# Designing a minibinder against the GED domain of dynamin-1-like protein

A phenylalanine stands out from a helix in the GED domain of human dynamin-1-like protein, with a tyrosine beside it and an arginine one turn away. This domain is our target, and the binder is an 89-residue miniprotein with three helices.

Target sequence: CEVIERLIKSYFLIVRKNIQDSVPKAVMHFLVNHVKDTLQSELVGQLYKSSLLDDLLTESEDMAQRRKEAADMLKALQGASQIIAEIRETHL

Starting binder: SRRSRDRIKREAREEGIEISPELEEIFDDLFDGIDEAFDAAEEEIEKAAKKGDDDDDDALIAAFEKAYASVVKTVIKKVSIFEAKVSAL

This is the structural model for those sequences.
Amino acid sequence: CEVIERLIKSYFLIVRKNIQDSVPKAVMHFLVNHVKDTLQSELVGQLYKSSLLDDLLTESEDMAQRRKEAADMLKALQGASQIIAEIRETHL
Amino acid sequence: SRRSRDRIKREAREEGIEISPELEEIFDDLFDGIDEAFDAAEEEIEKAAKKGDDDDDDALIAAFEKAYASVVKTVIKKVSIFEAKVSAL
């Protein structure tokens, strides 16, 4: 429970930081291209990718839990990088 | 999120876009709304972690999913309001 709590909190903070860093760029791109982009669709899409955490928590706790913790952290970092890349690529 | 707002002001000047008081208020509503959504979600996750036993992973995950869905719903709402206000200018 505490391990999963730390992973969830770490993931949430990464997502929060990435959204906060990316929102100004997305806003500026929207103002310039006021017709082309759906800021909502892109940010929501990245937020929904986190549902994989629920699927991974149904496995055995022993060694699977340690691998699961590492995999969840890697996914969180990959998800954050993907949100930034998609916002920059689509809006810039 | 003062740093984020300062970045927008710099980039607007580079694009030749003037930031009126009305537009600045629209930015503030968006940024503040998103920050408040994350703050509320973090508080709900923290309460769930303290309320449950260390072995109650299902409750913690459910609280996370509920809090995350609430953030998503709030972000959608705030972005929609932002887009509507900007388009009306």

Every structure and binding effect described here comes from computation, not measurement. Each candidate makes several replacements in the parent sequence, meaning the best binder so far, and is judged against it. The starting binder has no reliable predicted placement on the target.

## The binder's helices and loops

The first candidate carries A12I in helix 1 with Y68L and V79P in helix 3. It is computed to be neutral, faring as poorly as the start. Proline tends to disrupt the middle of a helix, but neither binder docks convincingly, so there are no contacts to interpret. The parent sequence stays.

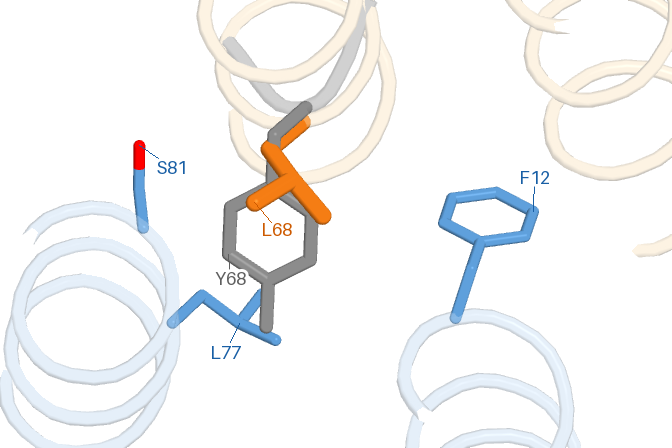
Y68L with target F12, L77 and S81; in the close-ups, the old side chain is gray, the new one orange and the target's residues blue. Only one of the repeated predictions is pictured each time, with dashes for its possible hydrogen bonds; the text follows the consensus of the predictions, so the two can differ.

Next, D53A removes a charge from a loop and I76L reshapes a hydrophobic side chain in helix 3. The computed effect is again neutral. The binder's position remains uncertain, and neither replacement is kept.

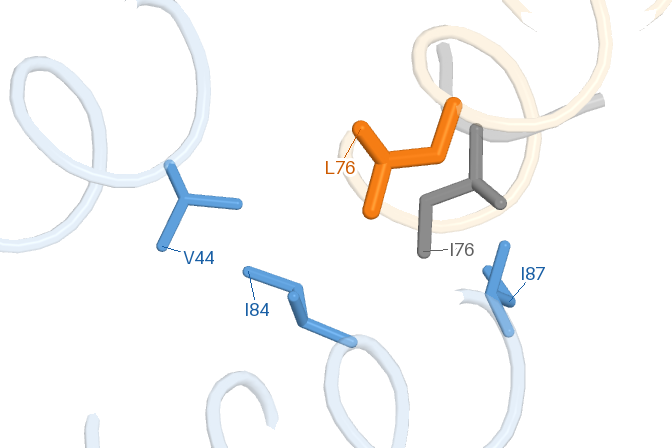
I76L with target V44, I84 and I87.

The third candidate combines I8V and E11Q in helix 1 with F38L in helix 2, and is computed to be no better or worse. Shrinking two hydrophobic side chains and removing a charge yields no dependable complex, so the parent sequence is unchanged.

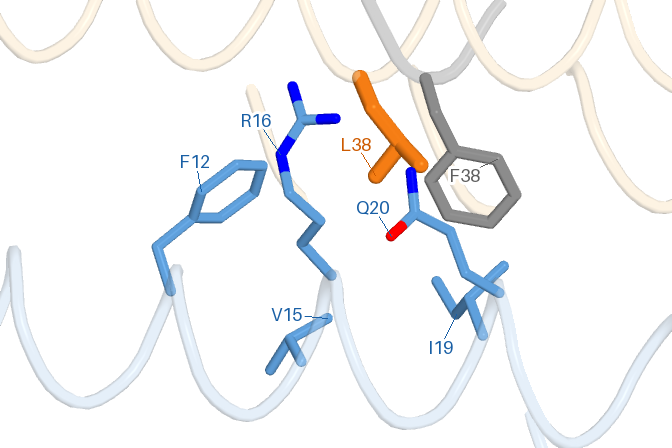
F38L with target F12, V15, R16, I19 and Q20.

F38L then appears with Y68G and E83Q, a combination that also computes as neutral. It strips out two aromatic rings and a charge without giving the binder a definite place on the target, and it is dropped.

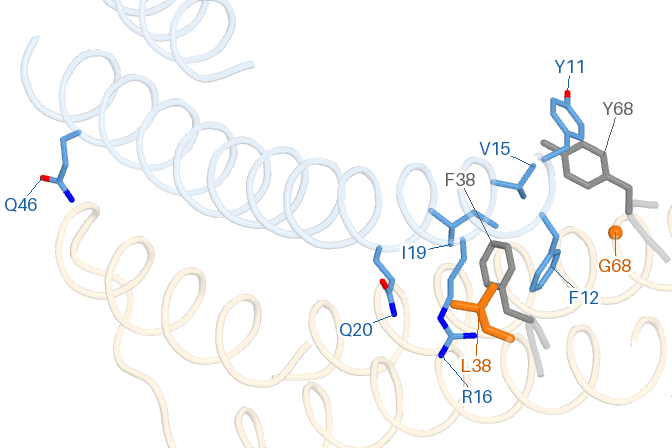
F38L and Y68G with target residues including Y11, F12, V15, R16 and I19.

With E11W, I61Y and I76Q, the computed result is as poor as the start. Large aromatic side chains can bury plenty of surface when they face a matching patch, but no such fit is predicted with confidence here. The starting binder remains the parent sequence.

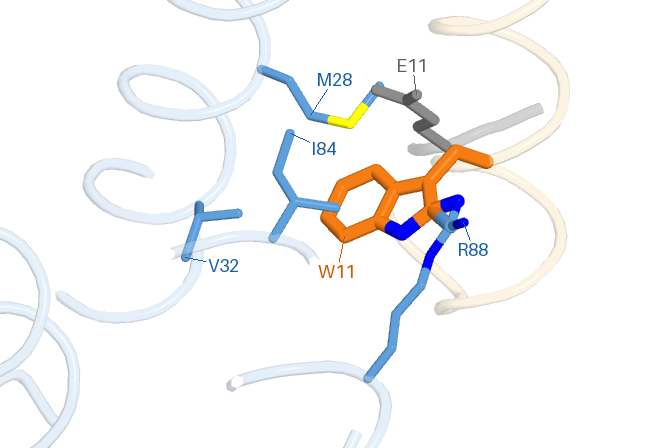
E11W with target M28, V32, I84 and R88.

## Around target P24, M28 and F30

The sixth candidate brings S4P in helix 1, A41G in helix 2 and G52A in a loop. It is computed to be favorable and becomes the parent sequence. The binder now has a credible placement, in which its P4 grazes target P24, its G41 grazes target F12, and its A52 makes no consistent contact.

Such light contacts do not explain the gain. Proline is tolerated near the start of a helix, and glycine might leave room for the ring of target F12, but these are inferences, and no replacement can be credited alone.

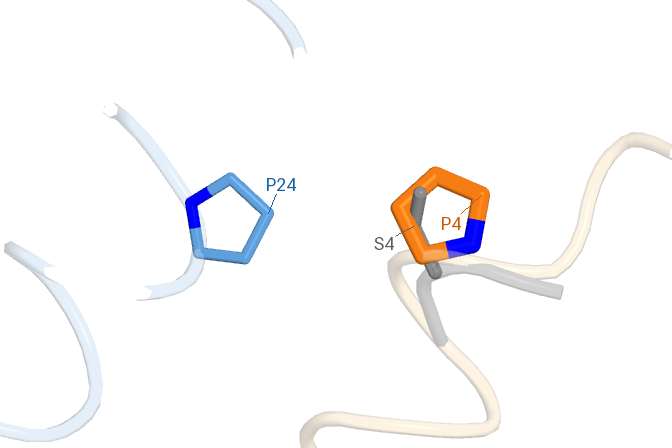
S4P with target P24.

E15W, E65M and A67F, added to this new parent sequence, are computed to be unfavorable and are discarded. Beforehand, binder E15 rests against target V32, binder E65 against target A80, and binder A67 against target F12. Afterward the placement is unreliable. One possible reason is crowding, since a whole ring replaces the small methyl group that meets target F12.

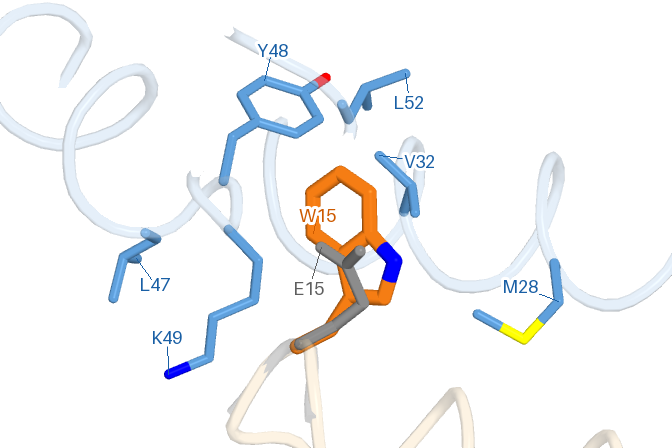
E15W with target residues including M28, V32, L47 and Y48.

The helix 3 replacements L60V, E83Q and V86I compute as slightly unfavorable. In the parent sequence, binder L60 touches target E5 and binder V86 touches target F30. Binder E83 lies against target F30 and L39 and hydrogen-bonds to the backbone of target Q40. The changes are chemically modest, yet the complex becomes too uncertain to show which contact suffers. None is retained.

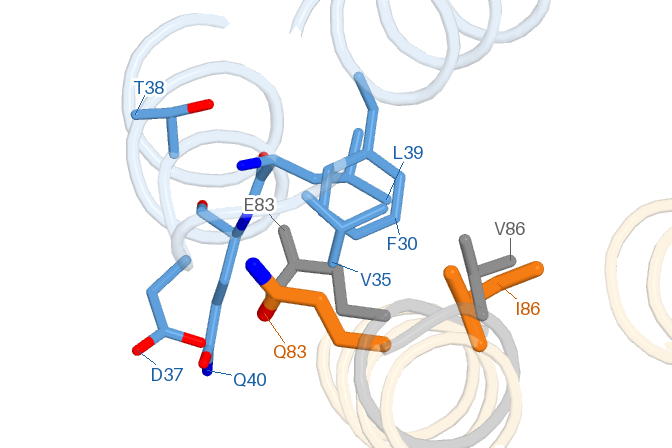
E83Q and V86I with target residues including F30, L39 and Q40.

For E11I with S87Q, the computed effect is unfavorable, and the parent sequence stands. Binder E11 originally leans on target M28, while binder S87 only brushes target F30 and H34. Isoleucine might seem a natural partner for methionine, but the candidate has no trustworthy docking. Glutamate's methylene groups may already supply the packing while its charge stays in water.

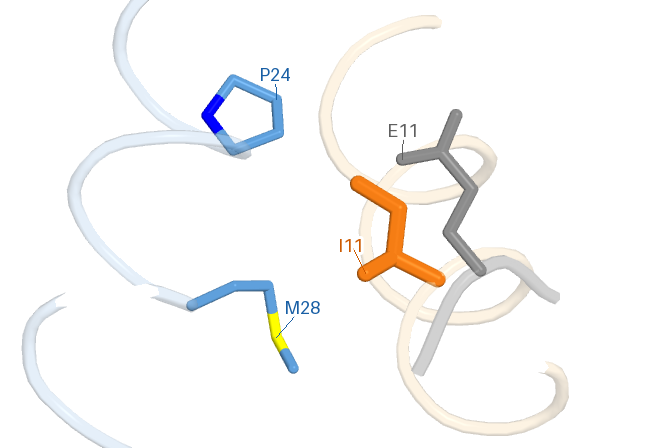
E11I with target P24 and M28.

## The patch around target Y11 and F12

F27I, F38L and F64L exchange three phenylalanines for smaller aliphatic side chains. The set is computed to be favorable and is carried forward. Binder position 27 gives up its contact with target V27 and L31. Binder F38 spans target F12, V15, R16 and I19, whereas its leucine replacement reaches only R16. Binder position 64 keeps target I8, Y11 and F12 but loses target L77.

The whole binder also shifts. Its V75 now meets target I19 and its V86 meets target H34. Its E15 leaves target V32, and its D35 loses a salt bridge to target R16 and a hydrogen bond to target Q20. Since the replaced residues all lose contacts, the benefit may come from the new seating.

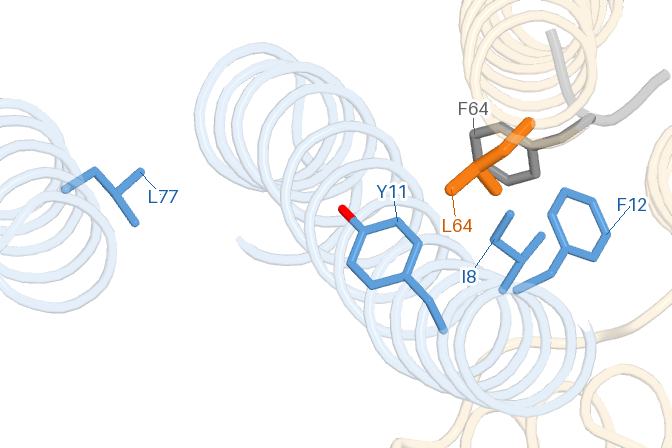
F64L with target I8, Y11, F12 and L77.

A49N, D54Y and V75I come next and are computed to be strongly unfavorable. In the parent sequence, which is kept, binder A49 sits against target E5, binder D54 skims target C1, and binder V75 rests on target I19. The candidate cannot be placed reliably. All three side chains grow, so they may push the helices off the target, and asparagine also supports a helix less well than alanine.

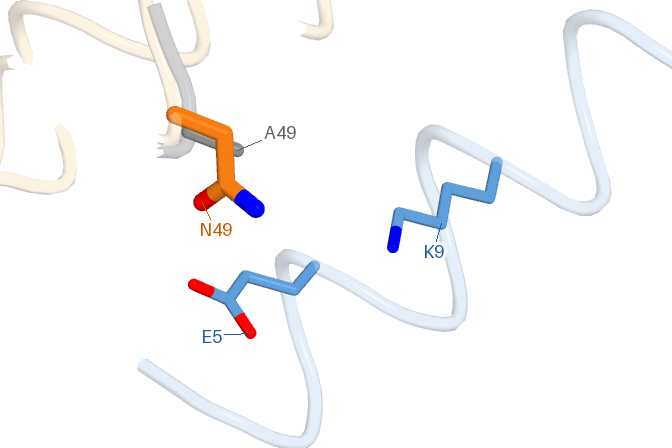
A49N with target E5 and K9.

The twelfth candidate, with L38F, I45L and Y68H, computes as favorable and takes over as the parent sequence. The restored binder F38 again covers target F12, V15, R16 and I19, and binder D35 regains its salt bridge to target R16. Binder L45 keeps the contacts with target I8 and F12, and binder H68 keeps target V15. Meanwhile binder I8 leaves target M28 and binder L60 leaves target E5.

Wider coverage at binder position 38 may help in this setting. However, the opposite swap also belongs to a favorable candidate, so we cannot conclude that the ring is preferred.

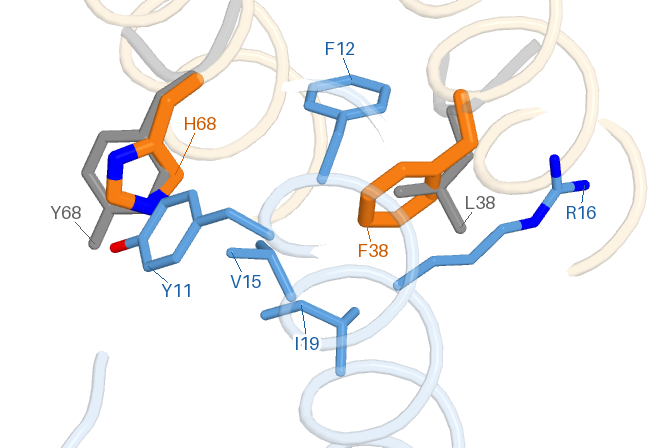
Y68H and L38F with target Y11, F12, V15, R16 and I19.

Together, E11R, E46D and L64F are computed to be roughly neutral, and they are not adopted. Binder R11 still touches target M28. Binder D46 keeps a salt bridge to target K9 while escaping the like charge of target E5, and binder F64 adds target I84 to the existing contacts.

Elsewhere, binder R7 gains a hydrogen bond to the backbone of target Q20 and a salt bridge to target D21, and binder I8 regains target M28. Binder I17 loses target V35, and binder L45 loses target I8. These changes may offset each other; attractive new contacts do not guarantee a better prediction.

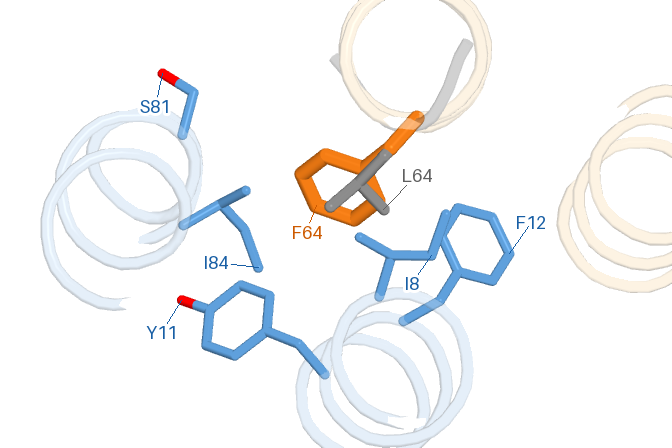
L64F with target I8, Y11, F12, S81 and I84.

## Along target V15, R16 and I19

The computed effect of F38W, D39F and D57L is strongly unfavorable, leaving the parent sequence in place. Before the change, binder F38 covers the patch from target F12 to I19, binder D39 forms a salt bridge with target R16, and binder D57 touches target I4. No convincing complex remains afterward. Tryptophan may be too bulky, and phenylalanine cannot supply aspartate's charge, but the effects cannot be separated.

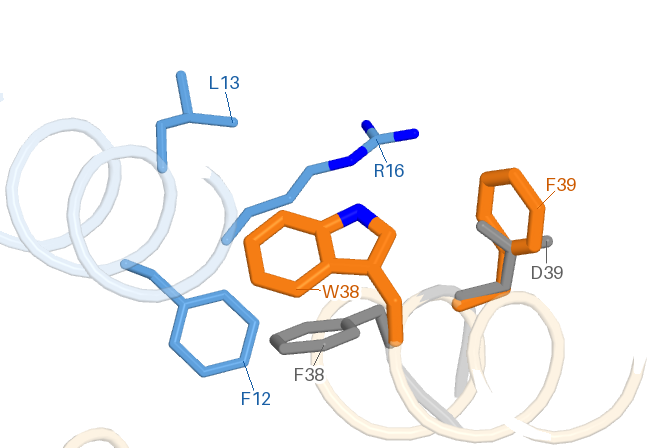
F38W and D39F with target F12, L13 and R16.

H68E, V72L and E83K, all in helix 3, are computed to be favorable and enter the parent sequence. Binder E68 preserves histidine's contact with target V15, and also lies along target Y11 and hydrogen-bonds to it. Binder L72 reaches target I19, where valine has no steady contact. Binder position 83 stays against target F30 despite the charge reversal, and binder A12 picks up target M28.

The chemistry offers a plausible reading. Glutamate can accept a hydrogen bond from a tyrosine hydroxyl while its carbons rest on the ring, and leucine extends farther than valine toward a hydrophobic partner. Each replacement's share is unknown.

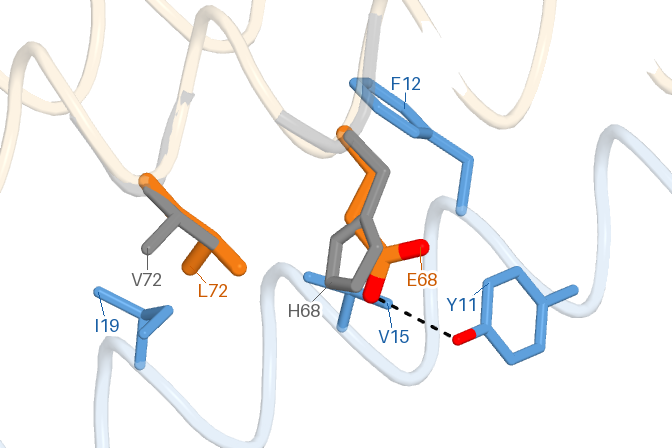
H68E and V72L with target Y11, F12, V15 and I19.

Pairing E25K with F38L gives a candidate computed to be unfavorable, and it is set aside. Binder position 25 has no lasting target contact in either form. Binder L38 holds target R16 and I19 but loses target F12 and V15. Binder P4, A12 and L23 also lose target Q20, M28 and L31, respectively.

New contacts join binder I8 to target M28 and binder I61 to target I4, and the backbones of binder D54 and target C1 form a hydrogen bond. These apparently fail to compensate, although an indirect effect of the charge reversal is also possible.

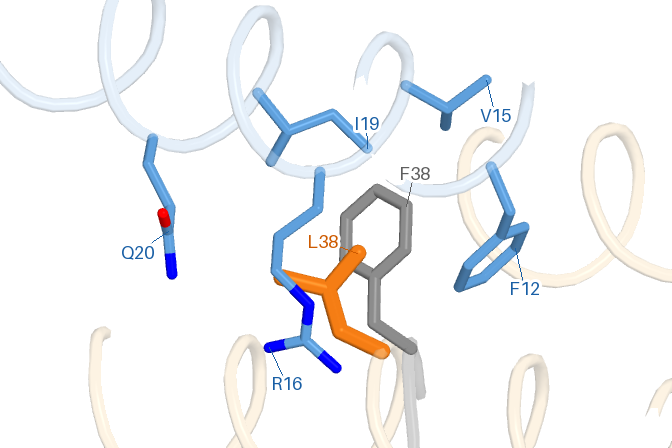
F38L with target F12, V15, R16, I19 and Q20.

On the same parent sequence, I8V with F38L computes as slightly favorable, and both are kept. Binder V8 touches target P24 and V27, as isoleucine does. This time binder L38 retains target F12 and R16 and releases target V15 and I19. Binder L23 loses target L31, binder L64 loses target F12, and binder D35 loses its salt bridge to target R16.

These losses do not explain the small gain. The comparison with the previous candidate is more instructive: the outcome of F38L depends on the replacement that accompanies it.

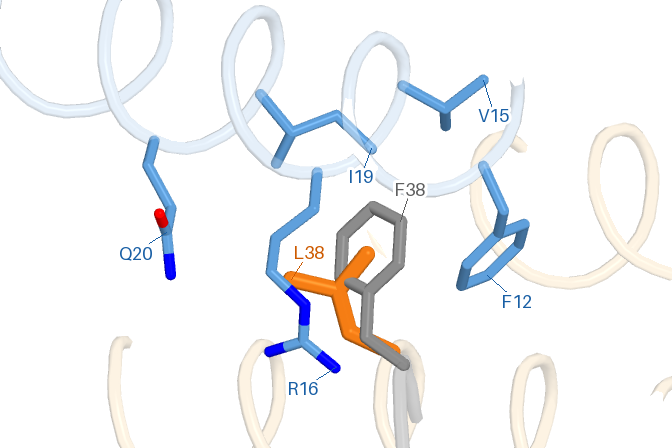
F38L beside target F12, V15, R16, I19 and Q20.

## Target R16, K25 and the patch around F30

R7K, D39Q and F82R are computed to be unfavorable and are not kept. Binder R7 rests on target P24, near the like charge of target K25, whereas lysine makes no consistent contact. Binder Q39 only grazes target R16, in place of a salt bridge. Binder F82 lies across target V27, F30 and L31, but arginine merely skims target F30.

Binder L23 regains target L31, and target R88 gains a backbone hydrogen bond with binder D54 and a salt bridge with binder D55. The lost charge pair at target R16 and the lost hydrophobic cover probably outweigh these additions.

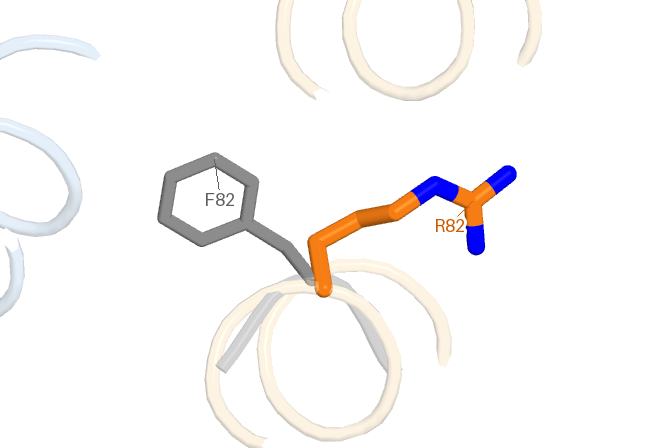
F82R, with no target residue close enough to be drawn.

## The whole interface

The best design overall is the candidate that adds I8V and F38L. Relative to the start, it carries S4P, I8V, F27I, F38L, A41G, I45L, G52A, F64L, Y68E, V72L and E83K. It is computed to be far more favorable than the starting binder, with moderate confidence in its predicted interface.

Final binder: SRRPRDRVKREAREEGIEISPELEEIIDDLFDGIDEALDAGEEELEKAAKKADDDDDDALIAALEKAEASVLKTVIKKVSIFKAKVSAL

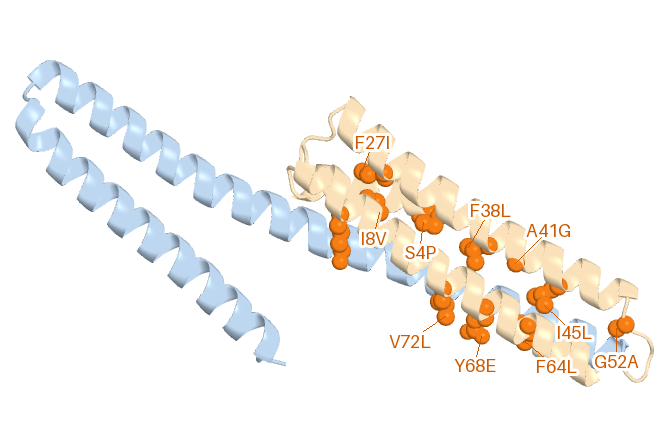
The final complex, with the target in pale blue, the binder in pale orange and side chains that differ from the start as orange spheres.

The predictions favor a binder that covers a long, mostly hydrophobic stripe of target helix. Because the replacements come in groups, preferences at single positions remain inferences. At the center, target F12 is surrounded by binder L38, E42, L45 and V71, and both leucine and phenylalanine appear at binder position 38 in favorable candidates. Aliphatic side chains suit the flanks, with binder L60 and L64 covering target I4, I8 and Y11, and binder L72 and V75 meeting target I19.

Farther along, the predictions favor nonpolar cover from binder P4, V8, F31 and I34 around target V23 and P24, and from binder I17, F82 and V86 over the stretch from target V27 to V35. Polar target groups are matched by acidic side chains: binder D39 and E42 pair with target R16, and binder E68 hydrogen-bonds to target Y11.

The predictions disfavor combinations that enlarge the closely packed binder residues A49, A67 and V75 or put tryptophan at binder position 38. They also disfavor those that remove the charge of binder D39 or replace binder F82 with a charged side chain facing a hydrophobic patch.